Side chains at the interface of a minibinder and a PepSY domain

The surface this binder covers, on a PepSY domain-containing protein from Laribacter, is formed by a helix, a neighbouring strand and the loop between them. It mixes hydrophobic side chains with acidic and basic ones. All structures and outcomes here are computed, so a candidate's rank reflects a prediction about its interface and no measurement of affinity.

Target sequence: MSPAPYAVALLAFSSTPVLADPPATPCTQAPRSEWMSDEKLLTAVRQQGYKLKRFDMERNCAEVEGWNAQGARVELRLDPTSARVVSCKYK

Starting minibinder, 69 residues: EKKYIVADIFKKVFLKKPGALEIIKSKKGRKAAFKRFKKLAKEMGYEDEADEVAQIAVDLFKEEVKANQ

This is the structural model for those sequences.
């Protein structure tokens, strides 16, 4: 009777390399056909309380420079499928 | 200030669309672009400035067309 490696399989299953490596670069693996339009992304950014200085699409992210609701300068990366903020860098 | 920042964003977003420069060369295309920019400005919360933002964006587009000749 050998211990089944099911604990190892569970860990290996949870750590399979569907990793977004480097994780700071792409915001989504979804194809462009699933992305929101730039117009909807702009509206969504505003609805989240941000003011915009610059908007670009790079590396499967919507990238925004602007200000948060408190007036702090920020750089955002958003998932273009949902307008979810993936990262926020303060300036 | 804010109007030019927003208008420049609109120009850049529209430029990425296929055929944008050809659309903006015609009077009909500029009128359609103006309406689209005005609607977007309103949706983004710039209701009072929407006409001005839209016109600035169209004007910036016209300058982009001249620069690409």
């Amino acid at each position: 009777m050998s211990p089944a490696p099911y604990a190892v399989a569970l860990l290996a299953f949870s750590s399979t390399p569907v990793l977004a490596d480097p994780p700071a670069t792409p915001c989504t693996q979804a194809p462009r056909s699933e992305w929101m339009s730039d117009e909807k992304l702009l509206t969504a950014v505003r609805q989240q309380g941000y003011k915009l200085k610059r908007f670009d699409m790079e590396r499967n992210c919507a990238e925004v420079e602007g200000w948060n609701a408190q007036g702090a300068r920020v750089e955002l990366r958003l998932d273009p499928t949902s307008a979810r903020v993936v990262s926020c860098k303060y300036k | 200030e804010k109007k030019y920042i927003v208008a420049d964003i609109f120009k850049k977003v529209f430029l990425k669309k296929p055929g944008a420069l050809e659309i903006i060369k015609s009077k009909k295309g500029r009128k359609a672009a103006f309406k689209r920019f005005k609607k977007l400005a309103k949706e983004m919360g710039y209701e009072d400035e929407a006409d001005e933002v839209a016109q600035i964006a169209v004007d910036l587009f016209k300058e982009e067309v001249k620069a690409n000749q």

In the binder's first helix, Ile5 lies against target Lys53, Ile9 against Leu42 and Leu52, and Val13 against Asp38 and Phe55. Binder Lys16 forms a salt bridge with target Asp38, while binder Lys17 and Arg36 pair with target Glu39. Binder Leu40, Met44 and Tyr46 line up along the target helix. Each candidate is compared with the parent, the best design so far, and its mutation is carried forward only if it ranks higher.

The first candidate, E43Q, ranks lower than the parent. Glu43, in the binder's third helix, only grazes target Thr43, and glutamine does the same. The mutation removes a negative charge, but the contacts do not explain the drop.

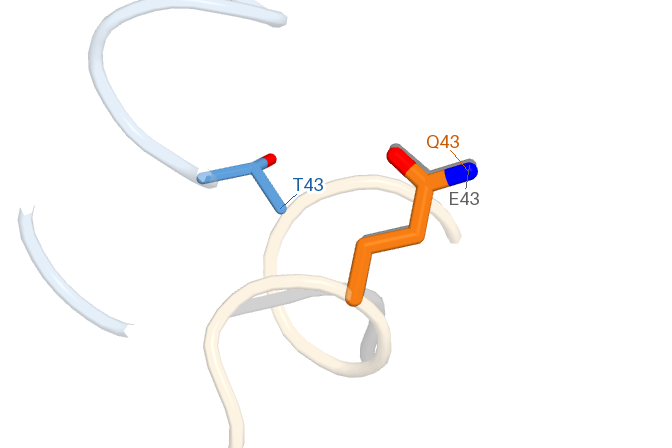
E43Q beside target Thr43, with the old side chain in gray, the new one in orange and the target in blue. Dashes in these pictures mark polar contacts in a single prediction; only those that persist from model to model count as bonds in the text.

With V13F, predicted binding is greatly reduced. The parent's valine rests against target Asp38 and Phe55, whereas the phenylalanine candidate cannot be placed reliably on the target. An aromatic ring is probably too large for the space that valine fills.

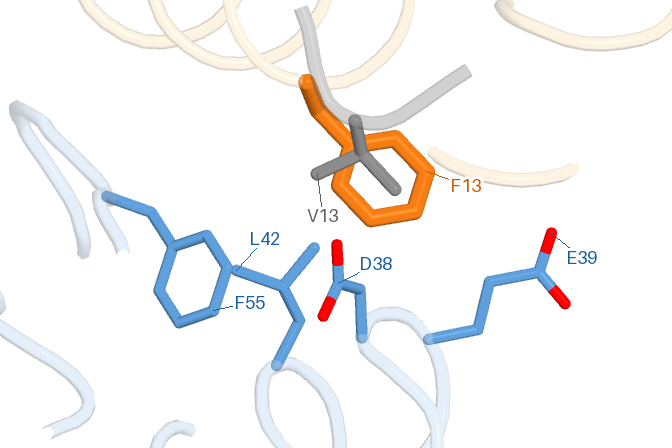
V13F with target Asp38, Glu39, Leu42 and Phe55.

V13H ranks far lower as well. Valine's fit against target Asp38 and Phe55 gives way to an uncertain binding arrangement. Histidine is more polar than phenylalanine, so their shared bulk is the likelier cause.

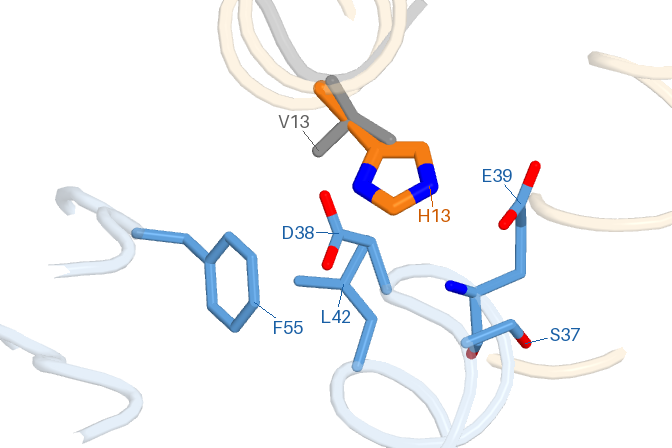
V13H laid onto the parent's pose, near target Asp38, Glu39, Leu42 and Phe55.

For I9D, predicted affinity is far lower. Binder Ile9 meets target Leu42 and Leu52, and with aspartate there is no dependable model of the complex. Burying a carboxylate among leucines means stripping away its water without offering it a partner, which plausibly accounts for the loss.

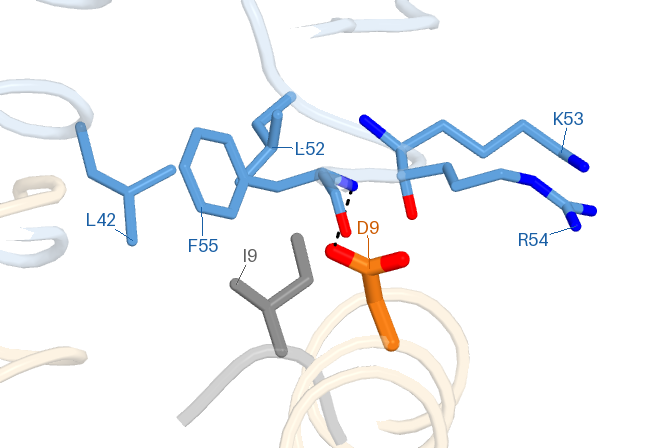
I9D with target Leu42, Leu52, Lys53, Arg54 and Phe55.

The V13L candidate ranks far below the parent. Leucine keeps valine's contacts with target Asp38 and Phe55 and also reaches Leu42. An added contact need not mean a better fit: as with the rings, the larger side chain may keep the binder's helix from seating closely.

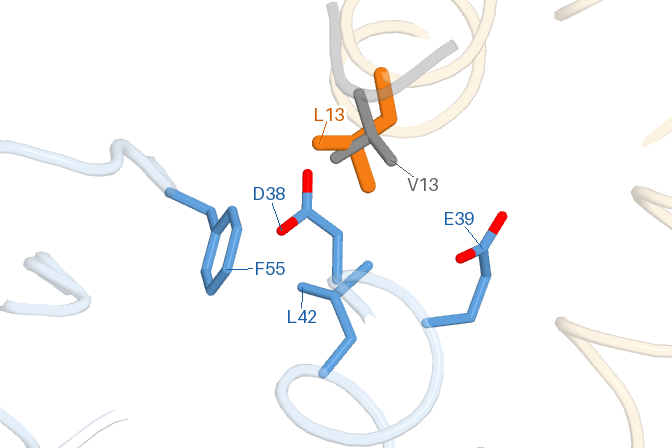
V13L with target Asp38, Glu39, Leu42 and Phe55.

R36K reduces predicted binding. Arg36, in the binder's third helix, forms a salt bridge with target Glu39, but lysine makes no lasting contact with the target. Since both are positive, the difference probably lies in arginine's longer reach and its flat guanidinium group, which pairs well with a carboxylate.

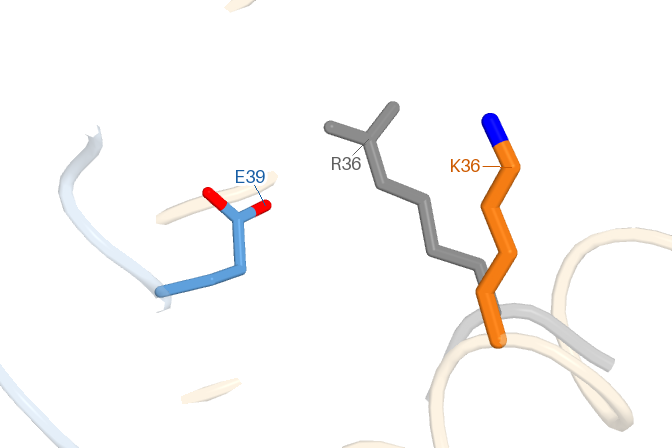
R36K and target Glu39.

K2D ranks far higher, and this candidate becomes the parent. Neither lysine nor aspartate, at the start of the binder's first helix, holds a steady contact with the target, so direct contacts give no explanation. Aspartate often stabilizes the amino end of a helix, and the charge reversal may also ease repulsion from the target's lysines, though both ideas are inferences.

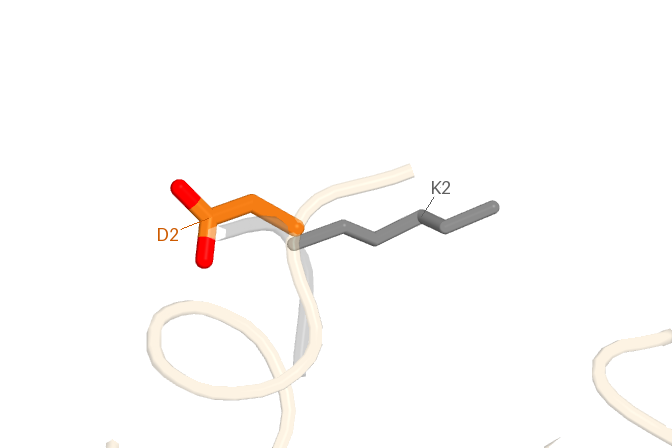
K2D, with no target residue close enough to be drawn.

Predicted binding is essentially unchanged by K17R, so the parent stays. Lys17, in the loop after the binder's first helix, pairs with target Glu39, while arginine finds no regular partner. A contact that the parent's Ile9 makes with target Arg54 also disappears. Neither interaction seems critical here.

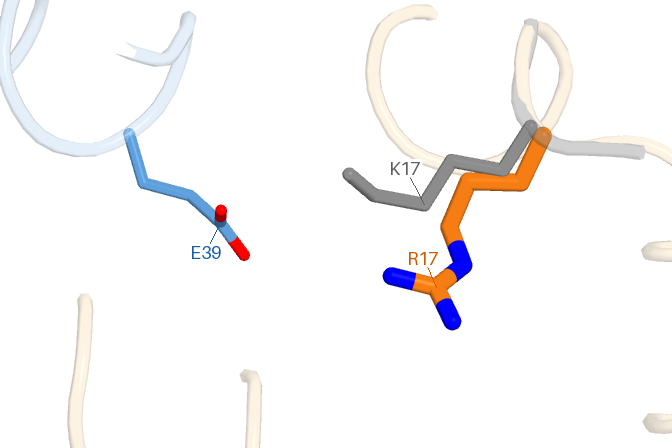
K17R and target Glu39.

I5N improves predicted binding and joins K2D in the parent. Asparagine lies against target Lys53 as isoleucine did, and further along the first helix binder Ile9 gains a contact with target Phe55. A polar amide may be a better neighbour for lysine, or it may let the helix settle differently.

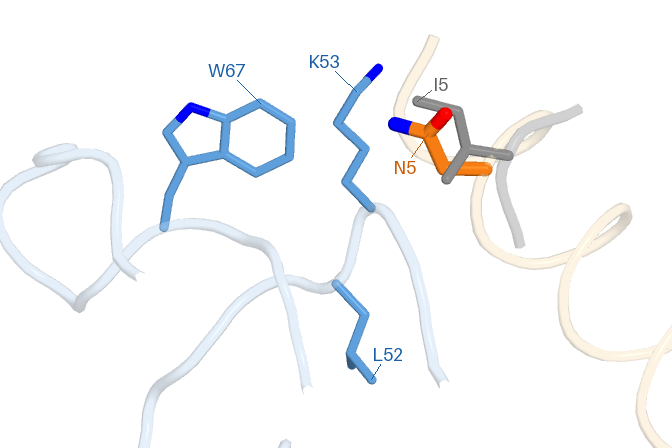
I5N with target Leu52, Lys53 and Trp67.

With L40I, predicted affinity is lower. Both isomers, in the binder's third helix, rest against target Glu39, so the contacts do not distinguish them. Isoleucine branches closer to the backbone and favors helices less, and either property could contribute.

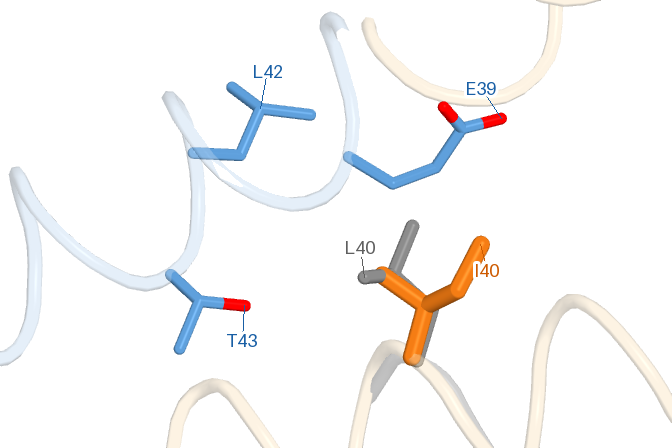
L40I with target Glu39, Leu42 and Thr43.

E43D ranks about level with the parent and is not kept. The shorter acid brushes target Thr43 just as glutamate does. Binder Met44 loses its own contact with that threonine, at no apparent cost.

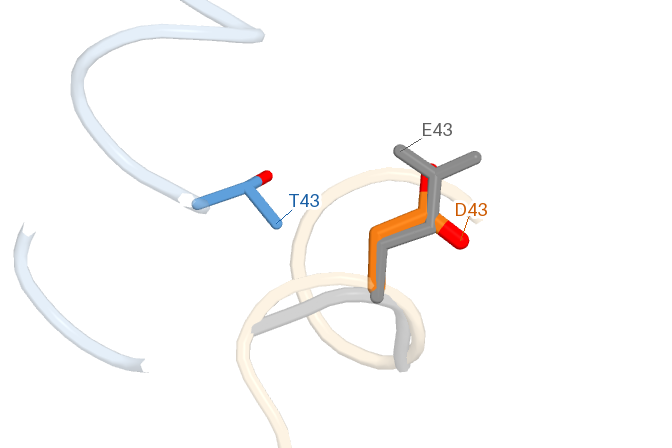
E43D beside target Thr43.

K17V leaves predicted affinity about the same, and lysine stays. Valine gives up the salt bridge to target Glu39 without replacing it, and binder Met44 again parts from target Thr43. Taken with K17R, this suggests that the loop position needs neither the bridge nor the positive charge.

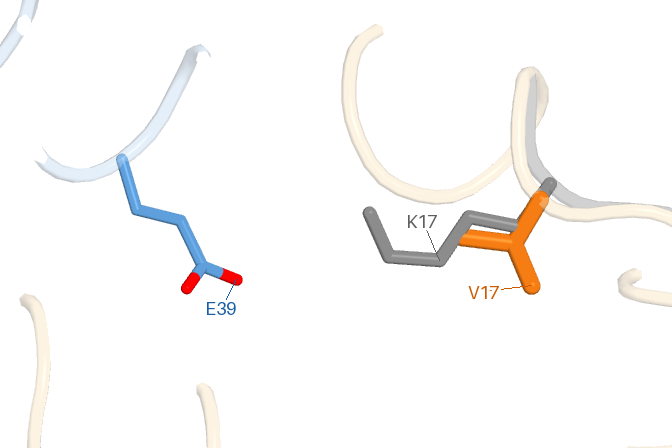
K17V and target Glu39.

The F61L candidate ranks higher and takes over as parent, carrying K2D and I5N with it. Position 61 is in the binder's fourth helix, where neither side chain engages the target consistently. Binder Lys17 loses its bridge to target Glu39, and binder Met44 its contact with target Thr43. These losses do not explain a gain, which might instead come from altered packing within the binder.

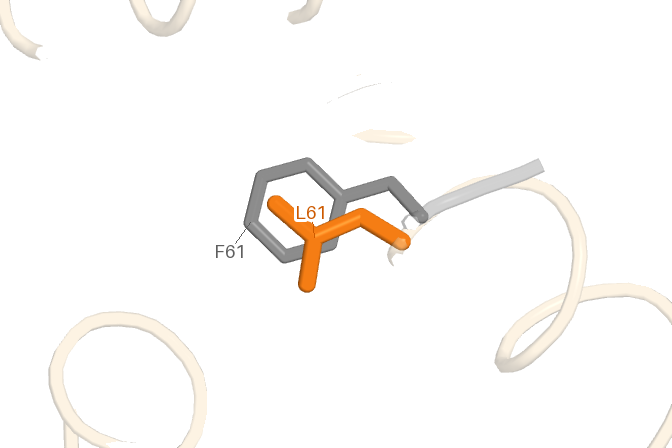
F61L, with no target residue near enough to appear.

I9Y sharply reduces predicted binding. In this parent, Ile9 nestles among target Leu42, Leu52, Arg54 and Phe55, while the tyrosine candidate has no reliable placement. The site probably cannot accommodate a long, rigid ring tipped with a hydroxyl.

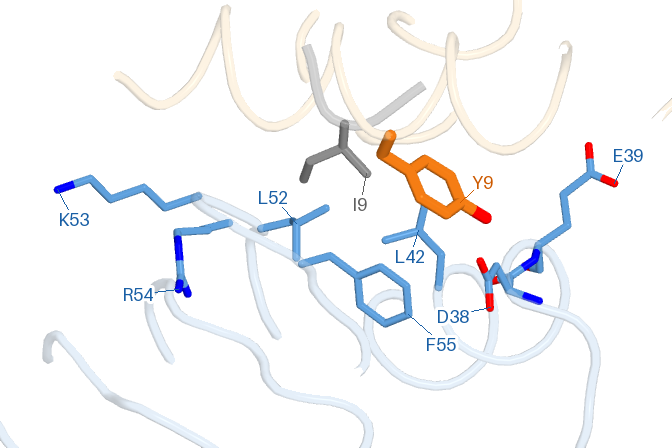
I9Y with target residues including Leu42, Leu52, Arg54 and Phe55.

For E43H, the rank is about the same, and the parent is retained. Histidine, like glutamate, only skims target Thr43. Because a largely neutral residue is tolerated, loss of charge alone is a poor explanation for E43Q, although that candidate had a different parent.

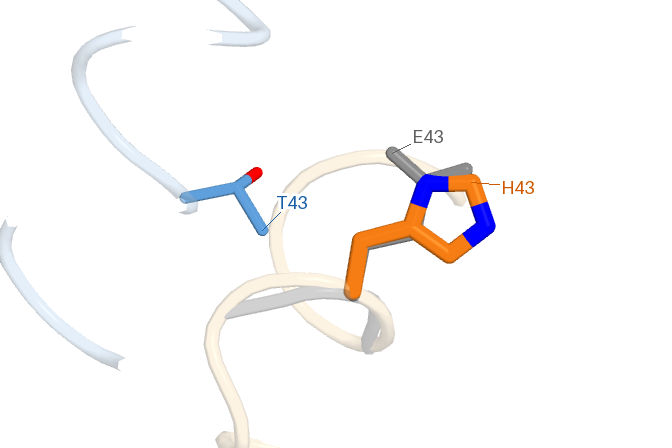
E43H beside target Thr43.

D2E makes no appreciable difference to predicted binding, so aspartate remains. In the current parent, Asp2 lightly touches target Lys51 and Leu52, and the longer glutamate lies against Lys51. The similar ranks suggest that charge matters more here than exact shape.

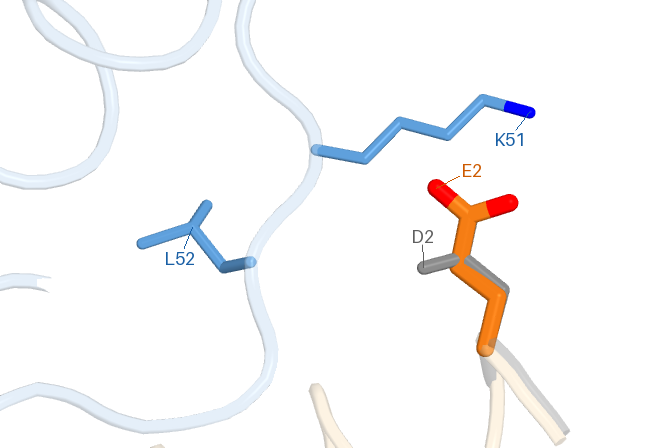
D2E with target Lys51 and Leu52.

Predicted affinity is far lower with I9W. Isoleucine's packing against target Leu42, Leu52, Arg54 and Phe55 is replaced by a complex too uncertain to interpret. Tryptophan offers ample hydrophobic surface, so excess size is the likely problem, as with tyrosine.

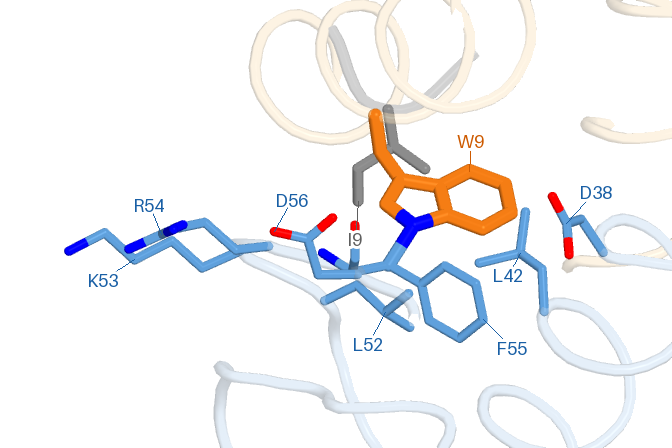
I9W with target residues including Leu42, Leu52, Arg54 and Phe55.

The best design of the series combines K2D, I5N and F61L. It ranks far higher than the start, and its interface is predicted with confidence.

Final sequence: EDKYNVADIFKKVFLKKPGALEIIKSKKGRKAAFKRFKKLAKEMGYEDEADEVAQIAVDLLKEEVKANQ

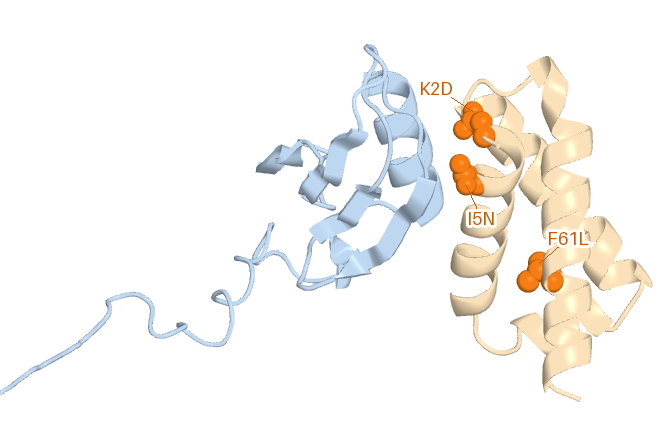
The final complex, with the target in pale blue, the binder in pale orange and the side chains changed by K2D, I5N and F61L as orange spheres.

Against this target, the predictions favor compact, branched hydrophobic side chains at the centre of the interface: binder Ile9 among target Leu42, Leu52, Arg54 and Phe55, and binder Val13 against Asp38 and Phe55. At target Glu39, they prefer arginine to lysine at binder position 36, and leucine to isoleucine at position 40. The final model also has salt bridges from binder Lys12 to target Asp56 and from binder Lys16 to target Asp38. Binder Met44 lies against target Leu42 and Arg46, and that arginine forms hydrogen bonds with the Met44 backbone and with binder Tyr46. Positions 12, 16, 44 and 46 are never varied, so their requirements remain untested.

Away from the centre, the predictions favor an acid at binder position 2, asparagine over isoleucine at 5 and leucine over phenylalanine at 61. Position 17 is tolerant, and position 43 accepts aspartate or histidine, though glutamine ranks lower. Above all, they argue against an acid or a large aromatic ring at position 9, and against side chains bulkier than valine at position 13.